# Mutational analysis of a nanobody against prefoldin subunit beta

The starting design is a nanobody (VHH) of 115 residues that the model cannot place on its target with any confidence. That target is prefoldin subunit beta from the DPANN group of archaea, and the sequence used may be a single domain of it.

Target sequence: MSEKLAQLQMIEQNLQQLLSQKQQFNGIMVEIDSALEELGKTEDAYKIVGNVMVKVSKPELSKELGEKKERTEIRIKSIEKQEDKLKEKAEALRAEVMEDMNKKEQKKK

Starting design: QVQLQESGGGLVQAGGSLRLSCAVSGILVRNNAMYWYRQAPGKQRELVAIINPRGNTDYADSAKGRFTISRDNTKNTVYLQMDNLKPEDTAVYYCNAVRRKVRYWGQGTQVTVSS

The two are predicted to dock like this:
């Protein structure tokens, strides 16, 4: 086994972890968007604090959800940038592995 | 359209053998690097074997000496011969190709190795 093949395996595993994290944050985005939409349809707002439903200021909750949405979007964009970098590294490393495999004129023992 | 379809999985006793097949359409296996990956329950997908366009092969350490990747350019099919199977080889096995930065996967075939 070559060191480059082991590196490729690590990059592939890191990509799988990033995809999982992105899926988690996308789920959070769906929940926030749903909450903001429902909040726009009602005059009263509630949130759950320690298993208790508490009435809260609608404008304050809407602002809180909007800020959470913004932070979550930043996290998703950061993950996407990391994905792009790792995909480029994986592509380059695959090319090196293929070149090394072609240079091995010697047969295995 | 590029399509990859794995077959040949099943239940086998430890020490046994299986031969997986990957039928390929939309690209030629003779012109593209072809890969086998596997994913065990609760684990990340890992590379198992590579065959490049010239027919040279390479293997992950866990597969060396027990697994052999090969191809039939006439049938446009890639194979994974798995010998001396162990319970830790239990996984879904995926055929994979990468062409012009696009990764193509099959649906996977289940291999289960019992003790």
């Amino acid at each position: 086994m070559s060191e480059k093949l082991a590196q490729l395996q690590m990059i592939e595993q890191n990509l799988q972890q990033l995809l999982s994290q992105k899926q988690q944050f996308n789920g959070i985005m769906v929940e926030i968007d749903s909450a903001l939409e429902e909040l726009g349809k009602t005059e009263d707002a509630y949130k759950i604090v320690g298993n208790v439903m508490v009435k809260v200021s609608k404008p304050e909750l809407s602002k809180e959800l909007g800020e959470k949405k913004e932070r979550t979007e930043i996290r998703i964009k950061s993950i996407e940038k990391q994905e792009d970098k790792l995909k480029e590294k994986a592509e380059a490393l695959r090319a090196e592995v293929m070149e090394d495999m072609n240079k091995k004129e010697q047969k295995k023992k | 359209q590029v399509q990859l379809q794995e077959s040949g999985g099943g239940l086998v006793q430890a020490g046994g053998s299986l031969r997986l097949s990957c039928a390929v359409s939309g690209i030629l296996v003779r012109n593209n690097a072809m890969y086998w990956y596997r994913q065990a329950p609760g684990k990340q997908r890992e590379l198992v074997a590579i065959i490049n366009p010239r027919g040279n092969t390479d293997y992950a350490d866990s597969a060396k000496g027990r697994f052999t990747i090969s191809r039939d350019n006439t049938k446009n099919t890639v194979y994974l011969q798995m010998d001396n199977l162990k319970p830790e080889d239990t996984a879904v096995y995926y055929c994979n190709a990468v062409r012009r930065k696009v990764r193509y996967w099959g649906q996977g075939t289940q291999v289960t190795v019992s003790s």

Every structure here is computed, and each effect reflects a model's assessment of the interface rather than a measurement. Residues are numbered sequentially along each chain, not by an antibody scheme. Target residues are always identified as such, and all others belong to the binder. Each design is made from, and compared with, the best one so far, called the baseline.

## The CDR3 loop

The first design combines p.Arg100Gly and p.Arg103Gln and is more likely to bind, by the model, so it becomes the baseline. The nanobody now has a definite position, in which Gln103 forms a hydrogen bond to the target's Glu12 and Gly100 lies just within reach of the target's Glu91 and Arg94. Removing long, positively charged side chains may let the loop approach the target's Arg94, although this design alone cannot divide the credit between the mutations.

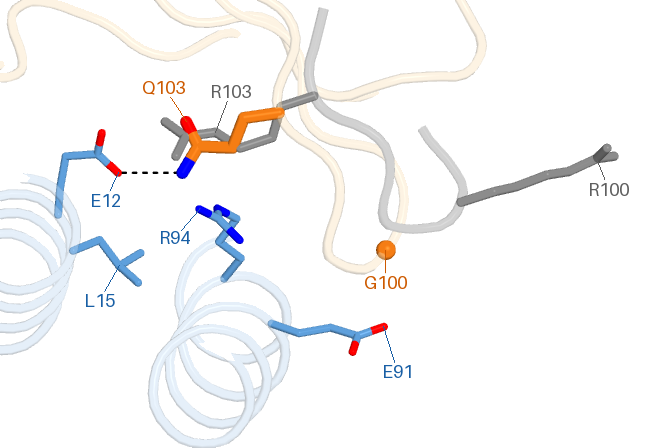
Mutations p.Arg100Gly and p.Arg103Gln, with old side chains in gray, new ones in orange and the target's Glu12, Leu15, Glu91 and Arg94 in blue. Only one of the repeated predictions is pictured each time, with dashes for its possible hydrogen bonds; the text counts only contacts that most of the models share.

## CDR2 and the surface around the target's Met101

The mutation p.Asp58Glu gives a predicted gain and is carried forward. Asp58 rests against the target's Met101. Glu58 keeps that contact, adds the target's Met1 and Leu5, and forms a salt bridge with its Lys104. The charge is unchanged, so the benefit probably comes from the reach of the extra methylene group. Nearby, Asn56 gains a hydrogen bond to the target's Glu105, while Asn52 loses contact with the target's Met98.

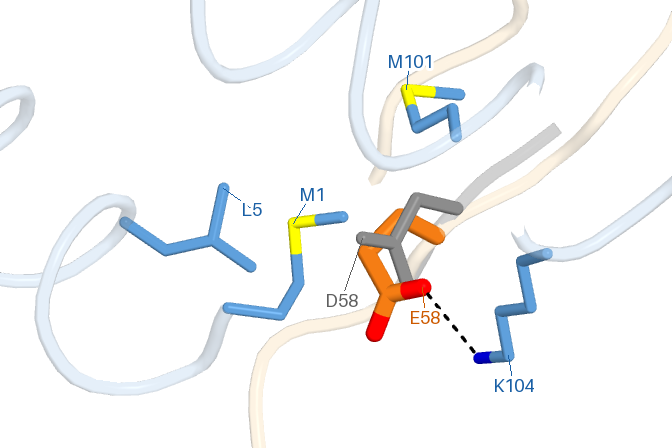
Mutation p.Asp58Glu with the target's Met1, Leu5, Met101 and Lys104.

With p.Arg54Phe and p.Asn56Ser, the modelled interaction gets much weaker, and the baseline stands. Before the change, Arg54 lies against the target's Asn102, while Asn56 contacts the target's Met101 and hydrogen-bonds to its Asn102 and Glu105. Afterwards, the nanobody cannot be reliably placed. Serine may be too short for those bonds, or phenylalanine may suit this polar patch poorly.

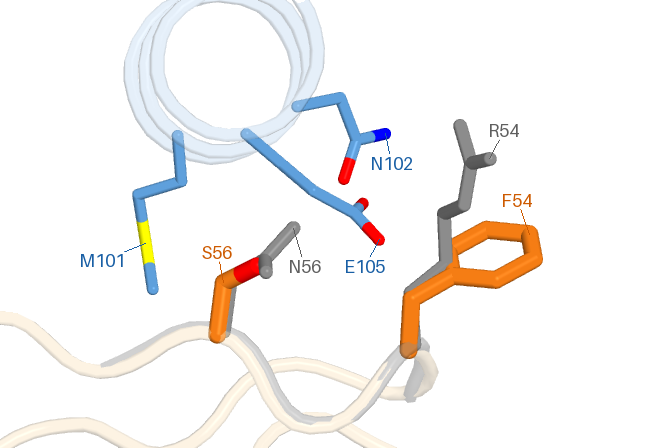
The p.Arg54Phe and p.Asn56Ser variant laid onto the earlier design's pose, with the target's Met101, Asn102 and Glu105.

On its own, p.Arg54Lys is predicted to be harmless but no improvement, and it is not retained. Lysine lies against the target's Asn102 as arginine does, which suggests that either long, basic side chain serves here. Asn56 loses its hydrogen bond to the target's Glu105 at no evident cost.

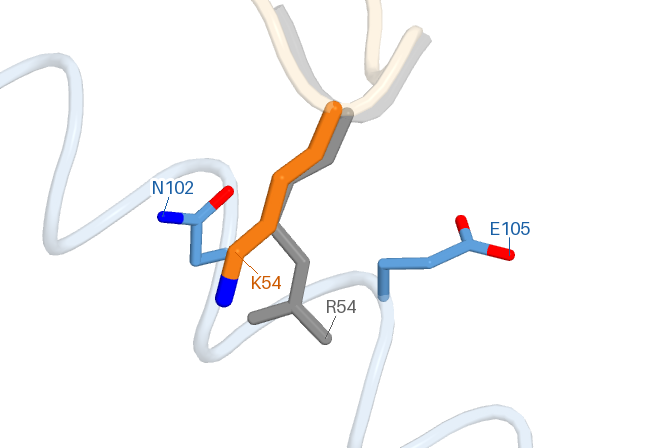
Mutation p.Arg54Lys beside the target's Asn102 and Glu105.

## The region of the target's Arg94 and Glu12

In CDR3, p.Val98Asp produces a predicted loss. Val98 sits against the target's Arg94, whereas aspartate only grazes it and forms no salt bridge despite the opposite charge. Lys101 also loses contact with the target's Glu88, and Gln103 its hydrogen bond to the target's Glu12. Position 98 appears to need packing surface more than a complementary charge.

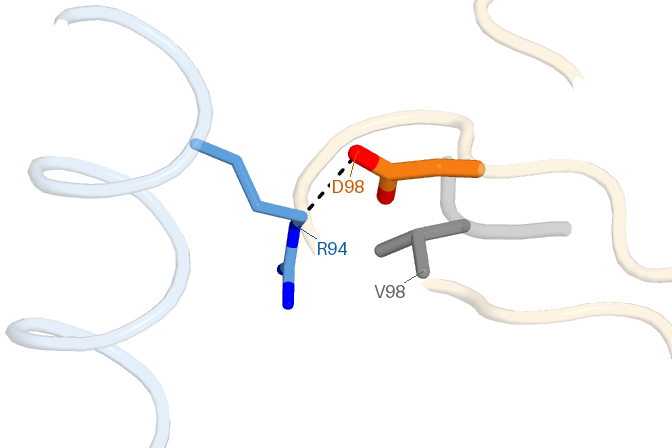
Mutation p.Val98Asp next to the target's Arg94.

The CDR1 mutation p.Tyr35Arg makes the design far less likely to bind, by the model. Tyr35 makes only glancing contact with the target's Leu8, Arg94 and Met98, yet with arginine the nanobody docks differently and residue 35 has no stable partner. A positive charge so near the target's Arg94 may be repelled, compounding the loss of the ring.

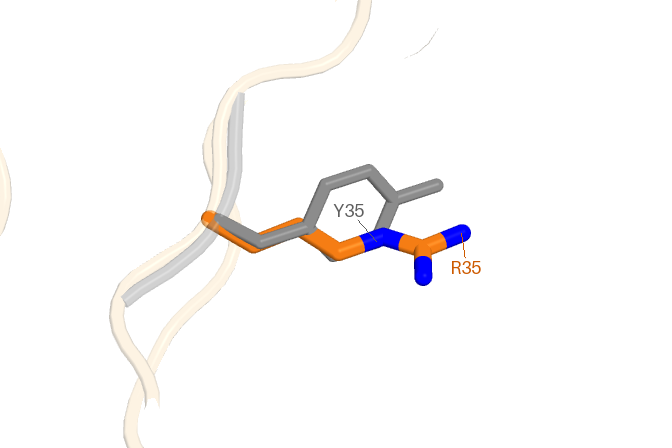
Mutation p.Tyr35Arg, with the old binder laid onto the new pose and no target residue close enough to draw.

Together, p.Gly100Ser and p.Gln103Arg are predicted to be harmful. Ser100 lacks even glycine's light contact with the target's Glu91 and Arg94. Arg103 replaces the hydrogen bond to the target's Glu12 with a salt bridge, but brings its charge close to the target's Arg94, which may offset the benefit. Tyr37 and Glu46 gain hydrogen bonds to the target's Glu12 and Gln9, respectively, while Leu47 and Asn56 lose theirs to its Gln9 and Asn102. Val98 also stops packing against the target's Arg94.

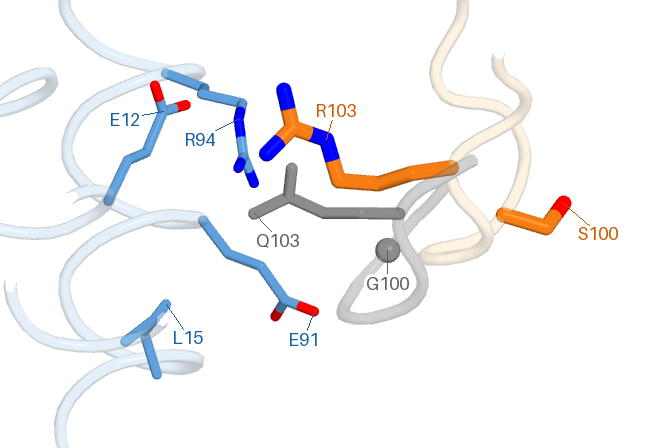
Mutations p.Gly100Ser and p.Gln103Arg with the target's Glu12, Leu15, Glu91 and Arg94.

The single reversion p.Gly100Arg weakens the modelled interaction. Glycine sits at the edge of the target's Glu91 and Arg94, but arginine finds no lasting partner, even in the glutamate. In the framework, Tyr37 loses its packing against the target's Glu12, while the Arg45 backbone gains a hydrogen bond to the target's Gln9. This design isolates a preference for glycine over arginine, perhaps because of its small size or backbone flexibility.

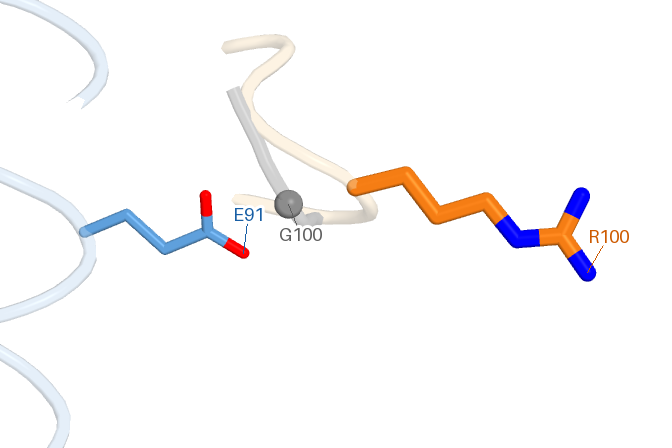
Mutation p.Gly100Arg near the target's Glu91.

Pairing p.Tyr59Phe in CDR2 with p.Gln103Arg yields a predicted loss, so the baseline remains the design that introduced Glu58. Either ring at position 59 only brushes the target's Leu5. Arg103 again forms a salt bridge with the target's Glu12 while lying near its Arg94. Tyr37, Arg45 and Ile50 gain contacts, but Val98 and Lys101 lose theirs with the target's Arg94 and Glu88. The recurring pattern suggests charge repulsion at Arg103, although that mutation is never tested alone.

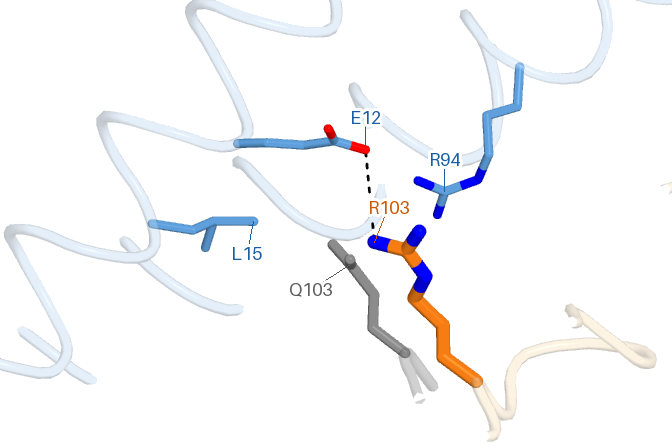
Mutation p.Gln103Arg with the target's Glu12, Leu15 and Arg94.

## The loops along the target's C-terminal helix

A design carrying p.Asn56Val and p.Val98Trp shows a predicted gain and becomes the new baseline. Val56 gives up asparagine's hydrogen bonds to the target's Asn102 and Glu105 but still packs against its Met101 and Glu105. Trp98 keeps valine's contact with the target's Arg94 and extends to its Lys87, while Lys101 now meets the target's Glu91. A broad indole ring suits the long side chains of lysine and arginine, which offers a plausible explanation, but the two mutations' contributions are not separated.

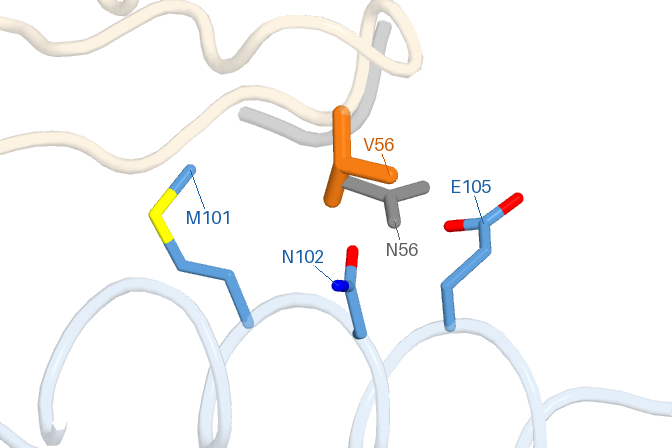
Mutation p.Asn56Val with the target's Met101, Asn102 and Glu105.

In CDR2, p.Ile50Tyr is predicted to be very harmful. Ile50 makes a nonpolar contact with the target's Met101, and with tyrosine in its place the model finds no dependable arrangement of the complex. The larger, rigid ring probably does not fit the space that isoleucine occupies.

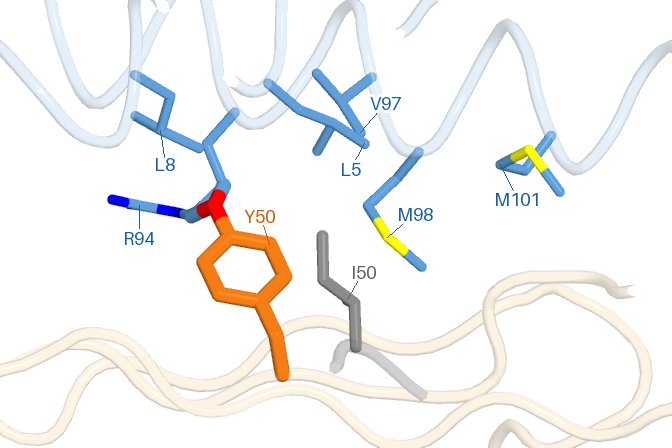
Mutation p.Ile50Tyr among the target's Leu5, Leu8, Arg94, Val97, Met98 and Met101.

Combining p.Tyr35His with p.Trp98Thr brings a large predicted loss. In the baseline, both aromatic side chains lie against the target's Arg94, and Trp98 also reaches its Lys87. The variant has no well-defined position on the target. Both replacements are smaller and may leave the arginine poorly covered, though neither can be blamed individually.

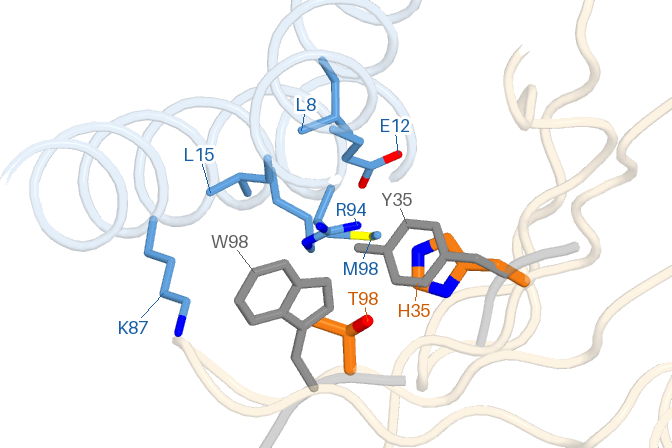
Mutations p.Tyr35His and p.Trp98Thr with the target's Leu8, Glu12, Leu15, Lys87, Arg94 and Met98.

The mutations p.Leu28Thr and p.Arg54Lys leave the modelled interaction essentially unchanged, and neither is kept. Position 28, in CDR1, has no persistent contact with the target as either residue. Lys54 packs against the target's Asn102, which Arg54 only skims in this baseline. As before, the two basic residues appear interchangeable.

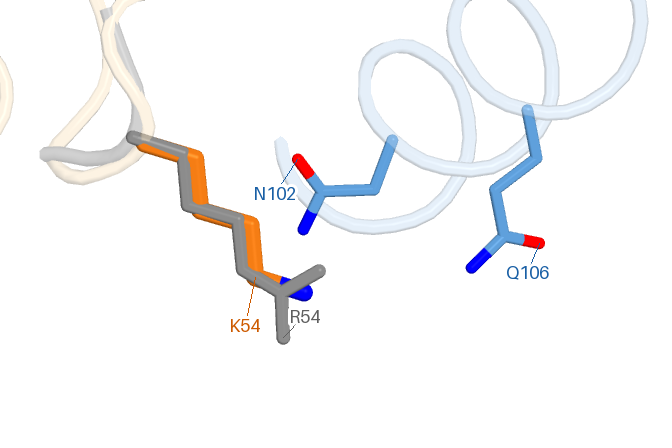
Mutation p.Arg54Lys beside the target's Asn102 and Gln106.

With p.Tyr35Lys and p.Ile50Gly, the model makes binding far less likely. Tyr35 and Ile50 rest on the target's Arg94 and Met101, respectively, whereas neither replacement holds a contact and the nanobody adopts another pose. Lysine may be repelled as proposed for Arg35, and glycine removes a hydrophobic side chain entirely. Either change could account for the result.

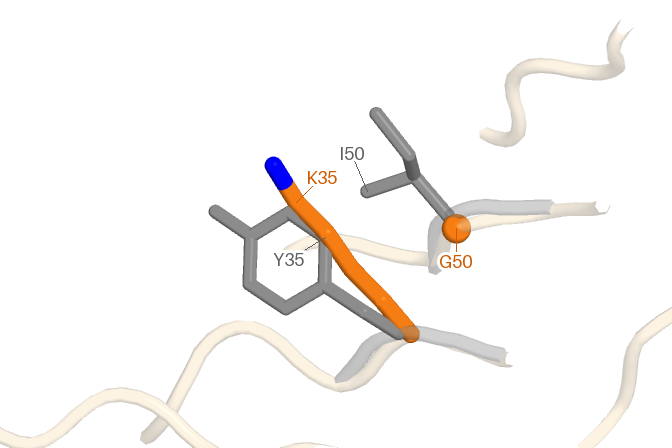
Mutations p.Tyr35Lys and p.Ile50Gly, with the old binder laid onto the new pose and no target residue near enough to show.

The aromatic exchange p.Trp98Tyr makes the modelled interaction much weaker. Tyrosine still packs against the target's Arg94 and adds hydrogen bonds to its Glu12 and Arg94, but no longer reaches its Lys87. The backbone hydrogen bond from Gly100 to the target's Arg94 disappears, as does the contact of Glu46 with the target's Gln9. Tryptophan's broader surface, and perhaps the loop position it supports, seem to matter more than the added polar bonds.

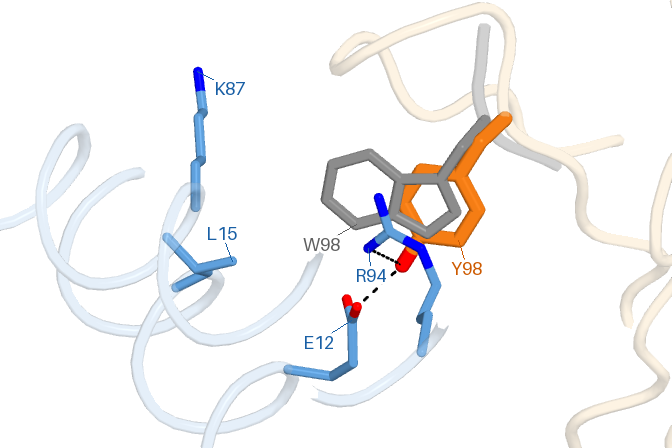
Mutation p.Trp98Tyr with the target's Glu12, Leu15, Lys87 and Arg94.

In CDR1, p.Tyr35Pro is predicted to be harmful. Proline does not replace tyrosine's contact with the target's Arg94, and Glu46 parts from the target's Gln9. New contacts near the target's N terminus do not compensate: Leu47 meets the target's Met1, Ile50 its Leu5, and Glu58 the backbone of its Ser2. The loss is milder than that seen earlier with arginine, consistent with a cost for removing the ring and a further cost for adding positive charge, although the baselines differ.

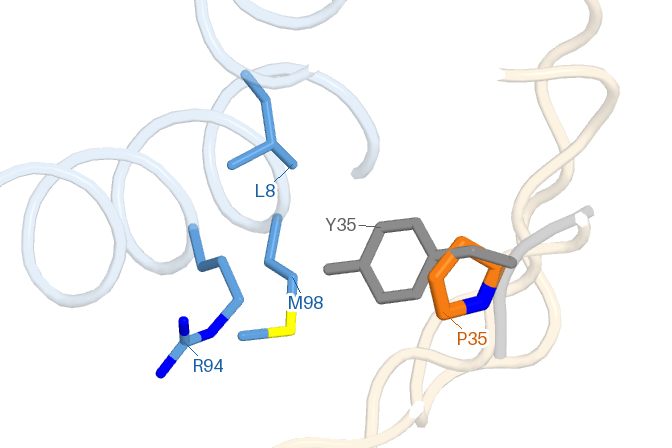
Mutation p.Tyr35Pro with the target's Leu8, Arg94 and Met98.

A design with p.Val56Met and p.Trp98Tyr incurs a large predicted loss. Met56 contacts the target's Met101 and Glu105 as valine does, while Tyr98 hydrogen-bonds to the target's Glu12 and stays on its Arg94 but misses its Lys87. Arg54 gains a salt bridge with the target's Glu105, yet Tyr35 and Glu46 lose their packing against its Arg94 and Gln9. Since p.Trp98Tyr alone is very harmful in the model, little can be concluded about methionine.

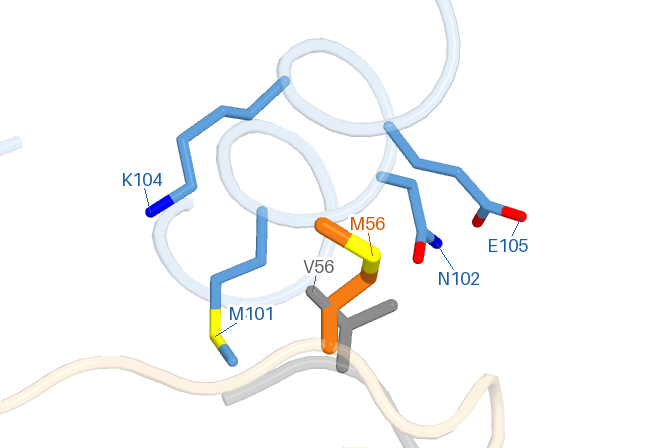
Mutation p.Val56Met with the target's Met101, Asn102, Lys104 and Glu105.

When p.Val56Asn accompanies p.Trp98Tyr, the design is much less likely to bind, by the model. Asn56 keeps valine's packing and hydrogen-bonds to the target's Asn102, Glu105 and Met101 backbone. Tyr98 bonds to the target's Glu12 and Arg94 but again misses its Lys87. In the framework, the Arg45 backbone bond moves from the target's Gln13 to its Gln9, and Glu46 and Leu47 lose packing contacts. The added hydrogen bonds apparently cannot make up for the absent tryptophan.

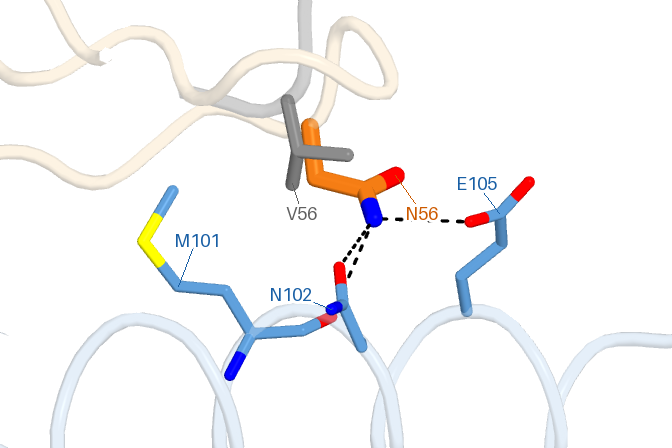
Mutation p.Val56Asn with the target's Met101, Asn102 and Glu105.

## The interface as a whole

The best design overall carries p.Asn56Val, p.Asp58Glu, p.Val98Trp, p.Arg100Gly and p.Arg103Gln. By the model, it is far more likely to bind than the starting design, and its interface is predicted with moderate confidence.

Final sequence: QVQLQESGGGLVQAGGSLRLSCAVSGILVRNNAMYWYRQAPGKQRELVAIINPRGVTEYADSAKGRFTISRDNTKNTVYLQMDNLKPEDTAVYYCNAWRGKVQYWGQGTQVTVSS

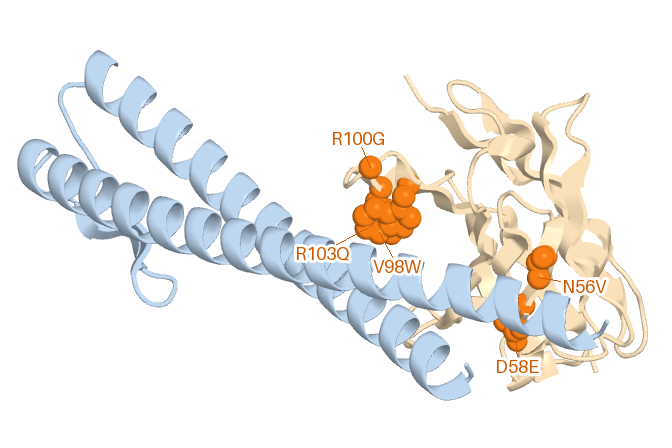
The whole final complex, with the target in pale blue, the binder in pale orange and side chains that differ from the start as orange spheres.

The predictions favor a binder that flanks the target's Arg94 with aromatic side chains: tyrosine at position 35 and tryptophan at 98, the latter also reaching the target's Lys87. Glycine at 100 completes this region with a backbone hydrogen bond, and neutral glutamine at 103 engages the target's Glu12. Around the target's Met101, they favor a medium-sized hydrophobic residue such as isoleucine at 50, and a glutamate at 58 long enough to reach the target's Lys104. Valine serves at 56, and either arginine or lysine at 54. Ala33 and Asn52 cover the target's Met98, while framework residues 37, 44 to 47 and 105 meet its N-terminal helix, although none of these is varied here.

The predictions disfavor positive charge near the target's Arg94, at positions 35 and 100 and probably 103. They also argue against smaller or more polar replacements for Trp98, and against a bulky ring, or probably glycine, at 50. On this helical surface, they favor preserving close packing over adding hydrogen bonds or salt bridges at its expense.